The target was the ATP-dependent Clp protease adaptor ClpS from Bacteroidota.

Target sequence: MFIDQKTEGEVREEVISTTKDIKDLILFNDDVHTFDFVIKSLMRICSHSAEQAEQSAYIVHNNGKCTVKHGEVSKIKPMCKALTDQGLTAEVK

Starting minibinder: MSLEELKKEAREMLRIHWRITLKGMKILKEMAKNGKLAKIAKKMQKELLEIHTKIAEELIKIIDQ

Co-folded model of the target and the binder:
């Protein structure tokens, strides 16, 4: 008497590998939005603390751009769209 | 150290580095009002912010794990 054997057992050892695509979300300076608007957008959209958002806005203003998030493109792309929907200039790189 | 502990330390390092950078920028802004020091002070402001930006970019990779 034999217990039911998994007919797939021998071939299920293969780990289904997912390829992660890791990107940076970059915010660019503009001459349109206030410092406060950028800070609130980063806190809401990128989950920055107030302090992180303030420093990011300062860097954007003075250096022209700032990396504001790093992670899987599936998470970064919606954030990028949310920023551009607010009229900000952002890219995934 | 756990990943969550590393993230916490990276956030703290980012916060401390920013506060030092911001204080330095304020001091250098006052120095820039002195005509003899203005060129040096503006150069130092640029360099200080560039250093912080590079450190922040690496710390964000840990924070956003």
């Amino acid at each position: 008497m034999f217990i039911d054997q998994k007919t797939e057992g021998e071939v299920r050892e293969e780990v289904i590998s997912t390829t992660k695509d890791i990107k940076d979300l970059i915010l660019f300076n503009d001459d349109v939005h206030t410092f406060d608007f950028v800070i609130k957008s980063l806190m809401r959209i990128c989950s920055h603390s107030a302090e992180q958002a303030e420093q990011s806005a300062y860097i954007v203003h003075n250096n022209g751009k700032c990396t504001v998030k790093h992670g899987e493109v599936s998470k970064i792309k919606p954030m990028c769209k949310a920023l551009t929907d607010q009229g900000l200039t952002a890219e995934v790189k | 150290m756990s990943l969550e502990e590393l993230k916490k330390e990276a956030r703290e390092m980012l916060r401390i580095h920013w506060r030092i950078t911001l204080k330095g920028m304020k001091i250098l802004k006052e120095m820039a009002k002195n005509g003899k020091l203005a060129k040096i002070a503006k150069k130092m402001q640029k360099e200080l912010l560039e250093i912080h930006t590079k450190i922040a970019e690496e710390l964000i990779k840990i924070i956003d794990q």

Nothing was measured in a lab, so every structure and every effect described here is a computed prediction.

Trial 1 made the substitution His52→Phe in the binder's second helix, where the histidine hydrogen-bonded to target Gln55. The variant was predicted to bind far more weakly than the start, which remained the working design. No reliable pose emerged. Phenylalanine cannot form that hydrogen bond, and the starting interface may have had too little other support to spare it.

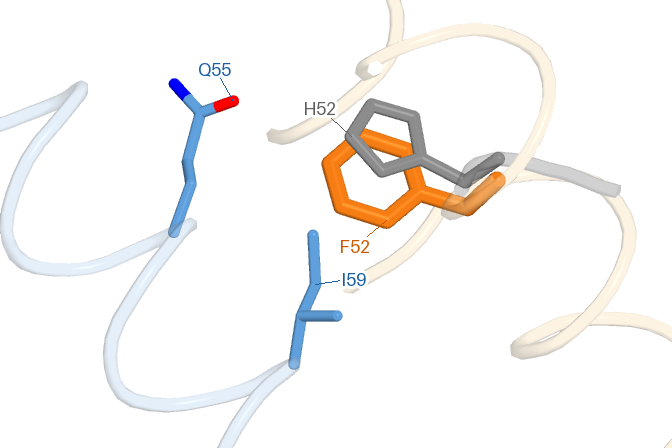
His52→Phe, with the old side chain in gray, the new one in orange, and target Gln55 and Ile59 in blue. Dashes in these pictures mark polar contacts in a single prediction; only those that persist from model to model count as bonds in the text.

Trial 2 tried Glu57→Trp, at a second-helix position that only grazed target Thr67. Predicted binding was much weaker, and the substitution was dropped. The binder could not be placed with confidence, so the cause was uncertain, though a bulky indole may have fitted poorly beside the target strand carrying Thr67.

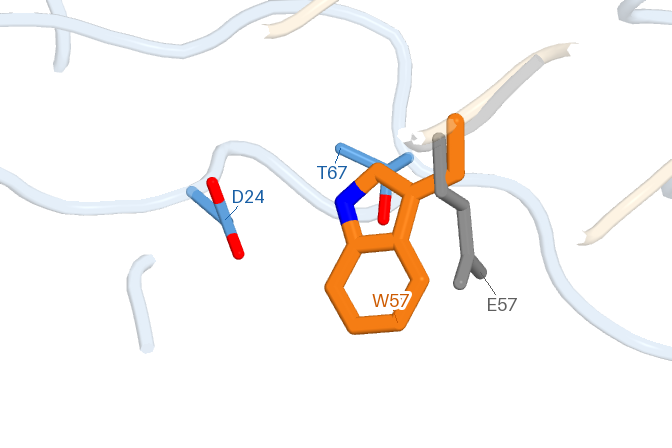
Glu57→Trp, laid onto the earlier design's pose, beside target Asp24 and Thr67.

In trial 3, Ile60→Arg replaced a second-helix side chain that rested against target Lys69. This design was predicted to bind far more weakly and was set aside. It had no dependable pose. Arginine would have brought a positive charge close to the lysine, plausibly turning a nonpolar contact into a repulsive one.

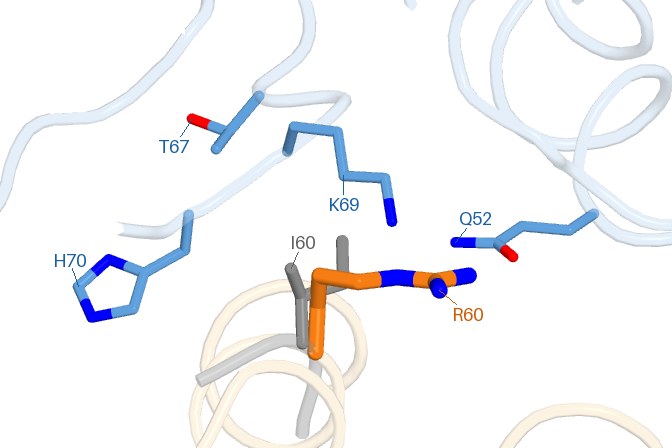
Ile60→Arg, laid onto the earlier design's pose, with target Gln52, Thr67, Lys69 and His70.

Trial 4 introduced Thr53→Tyr in the second helix, where threonine formed a hydrogen bond with target Asn63. Binding was computed to be much weaker, so threonine stayed. No convincing arrangement of the complex was found. The large phenol ring may have needed more room than this part of the interface offered.

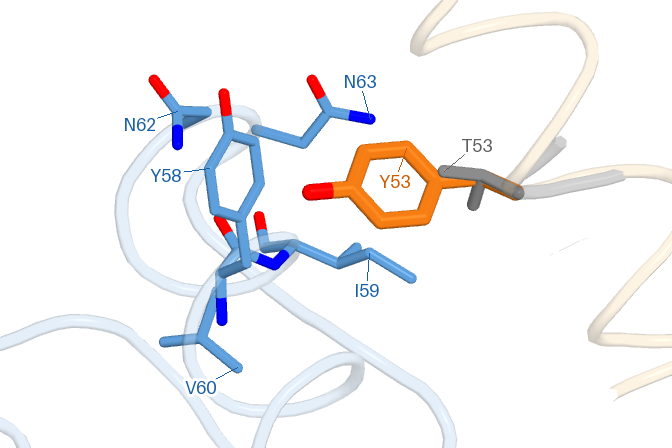
Thr53→Tyr, laid onto the earlier design's pose, near target Tyr58, Ile59, Asn62 and Asn63.

Trial 5 made Ala56→Phe in the second helix, where the alanine scarcely reached target Gln55. The variant was predicted to bind far more tightly and became the working design. Phe56 lay against target Gln52, Gln55, Ser56, Ile59 and Cys66, apparently filling a space between helix and strand that a methyl group had left open. Elsewhere, binder Leu14 gained a backbone hydrogen bond with target Gln55, and binder Trp18 and His52 picked up contacts with target Glu54 and Ile59, respectively. The salt bridge from binder Arg19 to target Glu51 was lost.

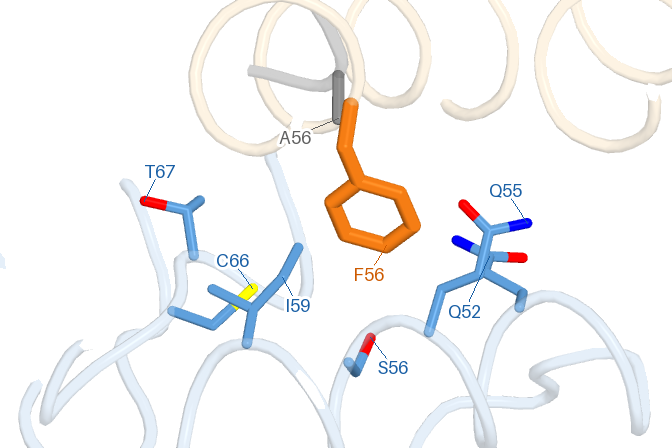
Ala56→Phe among target Gln52, Gln55, Ser56, Ile59, Cys66 and Thr67.

Trial 6 combined Trp18→Arg in the first helix with Asp64→Gln in the second. The tryptophan had touched target Glu54, Gln55 and Tyr58. The aspartate had sat against target Lys69 and His70, with a salt bridge to the former and a hydrogen bond to the latter's backbone. Together the substitutions gave far weaker predicted binding, and neither was kept. The pose was unresolved. Losing the charge pair was a plausible cause, but the two effects could not be separated.

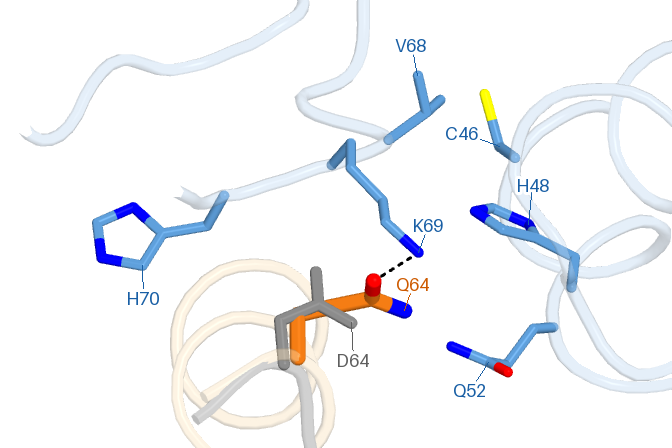
Asp64→Gln, with surrounding target residues including Val68, Lys69 and His70.

In trial 7, Lys61→Gly removed a second-helix side chain that leaned on target His70. The design was predicted to bind more weakly, and lysine was retained. Gly61 hardly reached the histidine, and the contacts that binder Leu14, Trp18 and His52 had gained in trial 5 disappeared. Besides offering little surface, glycine may have loosened the helix.

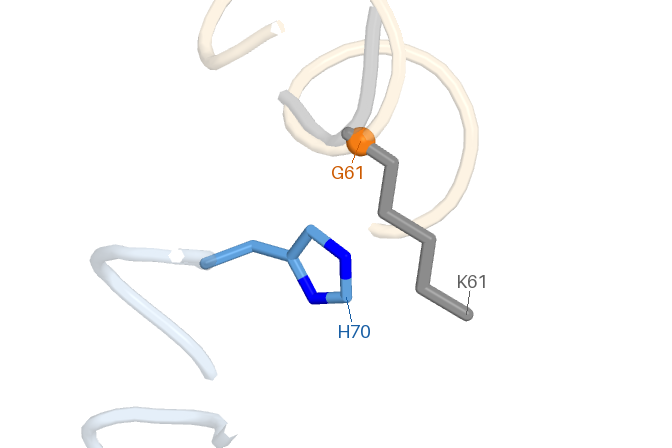
Lys61→Gly beside target His70.

Trial 8 paired Leu6→Glu, at a first-helix position with no consistent target contact, with Phe56→Ala, which removed the ring lying among target Gln52, Gln55, Ser56, Ile59 and Cys66. Much weaker binding was predicted, and the pair was discarded. Neither new residue held a steady contact, and the binder shifted. Its Leu14 and Glu57 lost hydrogen bonds to target Gln55 and Thr67, respectively, and its Trp18 left target Glu54. Given trial 5, the missing ring was the likelier cause, although a contribution from Glu6 could not be excluded.

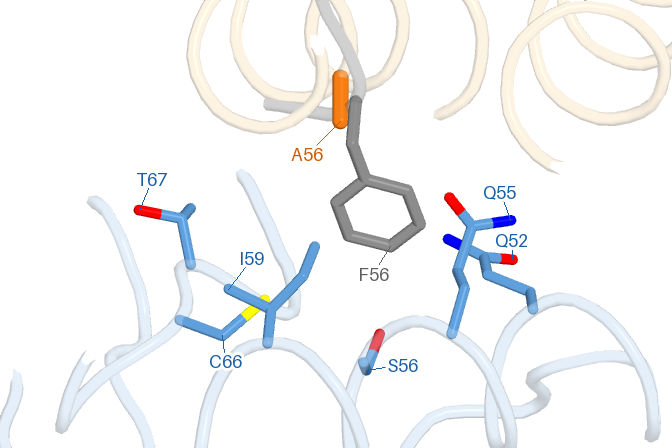
Phe56→Ala with target Gln52, Gln55, Ser56, Ile59, Cys66 and Thr67.

Trial 9 made Glu57→Arg and Ile60→Val. In the working design, Glu57 by now lay against target Thr67 and hydrogen-bonded to its side chain and backbone, while Ile60 touched target Thr67, Val68 and Lys69. The variant was predicted to bind more weakly and was not carried forward. Arg57 only brushed target Asp24 and Thr67, and Val60 kept just the Lys69 contact. Either the loss of a hydrogen-bond acceptor or the shorter nonpolar side chain could have loosened the hold on this strand.

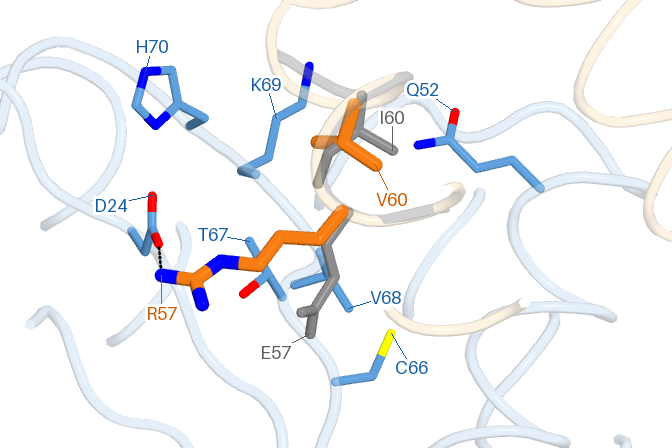
Glu57→Arg and Ile60→Val, with target residues including Asp24, Thr67, Val68 and Lys69.

Trial 10 tested Thr53→Val, the threonine at this stage resting on target Ile59. Predicted binding was essentially unchanged, and the working design kept threonine. Valine preserved that contact, although binder Glu57 lost its packing and backbone hydrogen bond with target Thr67, and binder Ile60 left target Val68. Set beside the tyrosine result, this suggested that size mattered more here than the hydroxyl, though the two trials began from different designs.

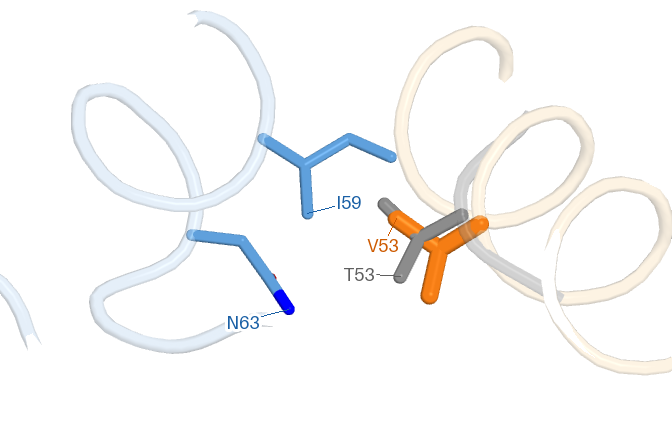
Thr53→Val next to target Ile59 and Asn63.

Trial 11 made Leu14→Gln in the first helix. The leucine had touched target Gln52 and Gln55, with a backbone hydrogen bond to the latter. The new sequence was predicted to bind more tightly and took over as the working design. Gln14 kept the backbone bond and added a hydrogen bond to target Gln52, while binder Ile60 lost touch with target Thr67 and Val68. An amide probably suited this polar patch better than a hydrocarbon did.

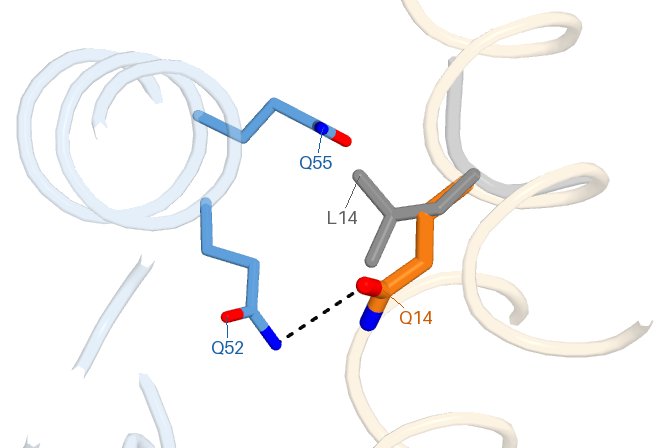
Leu14→Gln facing target Gln52 and Gln55.

Trial 12 combined Ile55→Met and Glu57→Asp in the second helix. The isoleucine had no lasting target contact, whereas the glutamate packed against and hydrogen-bonded to target Thr67. The prediction was for far weaker binding, so both were dropped. There was no trustworthy pose to inspect. Aspartate keeps the charge but is one carbon shorter and may have fallen short of the threonine; methionine might also have disturbed the binder's own packing.

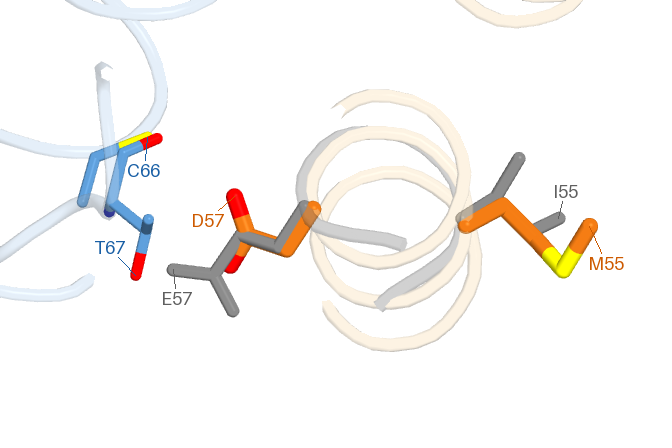
Ile55→Met and Glu57→Asp, laid onto the earlier design's pose, near target Cys66 and Thr67.

In trial 13, Leu49→Phe changed a second-helix residue nestled against target Tyr58, Asn62 and Asn63. This variant was expected to bind more weakly, and leucine stayed. Phe49 kept those neighbours and added target Ile59, and binder Thr53 gained a hydrogen bond to target Asn63. However, binder Trp18 and His52 lost their respective contacts with target Glu54 and Ile59. The larger ring may have gained local contact at the expense of the fit elsewhere.

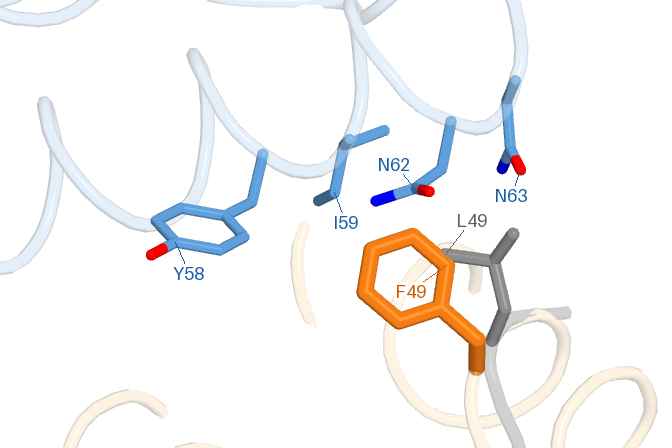
Leu49→Phe with target Tyr58, Ile59, Asn62 and Asn63.

Trial 14 joined Gln14→Asp with Leu49→Tyr. The glutamine had hydrogen-bonded to target Gln52 and Gln55, and the leucine had touched target Tyr58, Asn62 and Asn63. The pair was predicted to bind much more weakly and was rejected. Asp14 bonded only to target Gln55, and Tyr49 touched only target Asn62. Binder Arg15 left target Glu51, while binder Ile60 regained target Val68. A shorter, charged residue at 14 and a bulkier one at 49 could each have contributed.

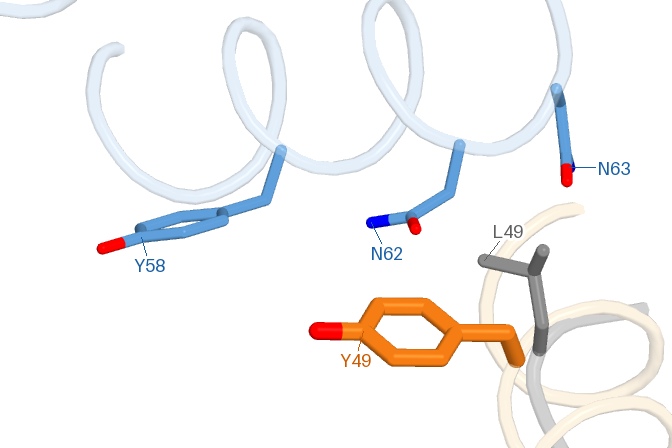
Leu49→Tyr beside target Tyr58, Asn62 and Asn63.

Trial 15 made Trp18→Gln, replacing the indole that spanned target Glu54, Gln55 and Tyr58. The variant was predicted to bind about as tightly as before, and tryptophan was kept. Gln18 touched only target Gln55. Binder Leu22 now met target Tyr58 as binder Leu49 left it; binder His52 lost its hydrogen bond to target Gln55, and binder Phe56 its contact with target Gln52. The contacts did not readily explain the unchanged result, but the indole appeared dispensable in this design.

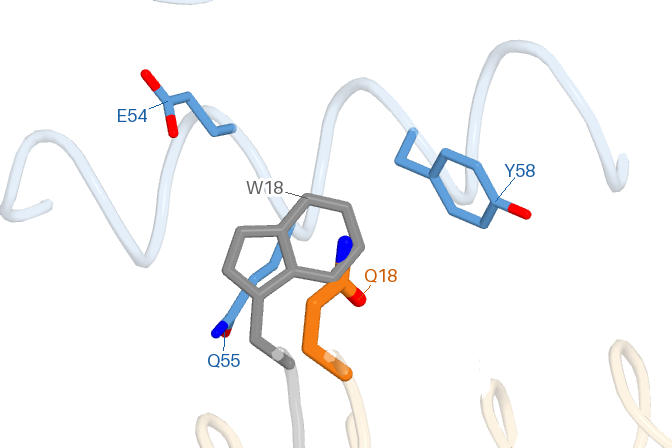
Trp18→Gln with target Glu54, Gln55 and Tyr58.

Trial 16 combined Thr21→Phe in the first helix with His52→Phe in the second. The threonine had made no steady target contact, while the histidine hydrogen-bonded to target Gln55 and touched target Ile59. Tighter binding was predicted, and both substitutions entered the working design. Phe21 settled against target Tyr58 and Phe52 against target Gln55 and Ile59, while binder Phe56 lost target Gln52. His52→Phe alone had fared very badly in trial 1. With Phe56, Gln14 and Phe21 present, the binder may have had enough support to trade a hydrogen bond for nonpolar packing, but neither new ring could be credited separately.

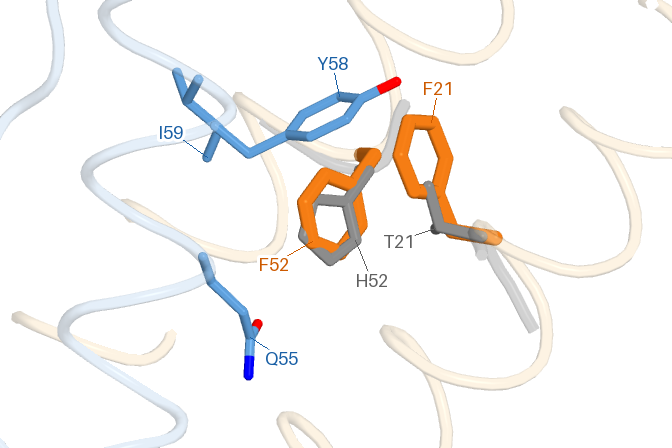
Thr21→Phe and His52→Phe with target Gln55, Tyr58 and Ile59.

Trial 17 tried Lys61→His, where the lysine lay against target His70. Predicted binding stayed about level, and the working design was left as it was. His61 maintained that contact and added a hydrogen bond to target Asp24, with no evident benefit. Together with the glycine result, this suggested that having a side chain against target His70 mattered more than its exact identity.

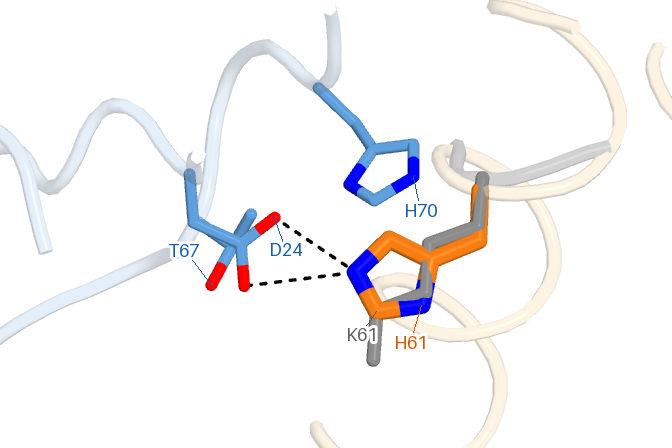
Lys61→His near target Asp24, Thr67 and His70.

The best design overall was the one from trial 16, carrying Leu14→Gln, Thr21→Phe, His52→Phe and Ala56→Phe. It was predicted to bind far more tightly than the start, with a confidently modelled interface.

Final sequence: MSLEELKKEAREMQRIHWRIFLKGMKILKEMAKNGKLAKIAKKMQKELLEIFTKIFEELIKIIDQ

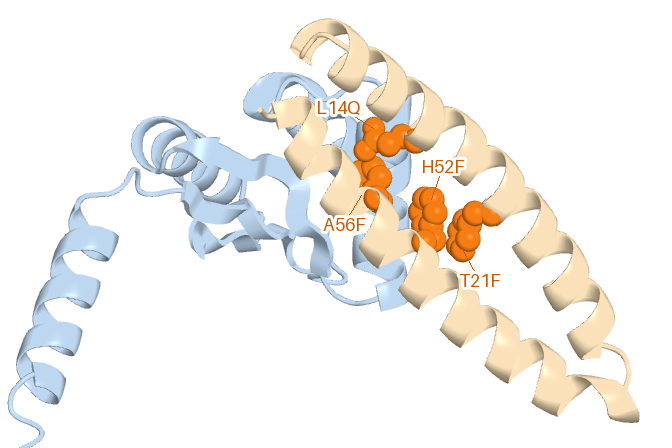
The whole final complex, with the target in pale blue, the binder in pale orange, and side chains that differ from the start as orange spheres.

Against this target, the predictions most clearly favored phenylalanine at binder position 56, reaching between the target's helix and Cys66. Around it they favored a neutral amide at 14 to hydrogen-bond with target Gln52, and phenylalanines at 21 and 52, as a pair, over target Tyr58, Gln55 and Ile59. Leucine suited position 49 and a small branched residue suited 53, while 18 accepted tryptophan or glutamine. Along the target strand from Thr67 to His70, the favored binders kept glutamate at 57 for hydrogen bonding, isoleucine at 60 for packing, lysine or histidine at 61, and aspartate at 64 for the salt bridge to target Lys69.

The predictions argued against alanine at 56, aromatic rings at 49, 53 or 57, arginine at 60, glycine at 61, and phenylalanine at 52 without support from the rest of the interface. Aspartate at 14 or 57, arginine at 18 or 57, valine at 60 and glutamine at 64 also warranted caution, though each was tried only alongside another substitution.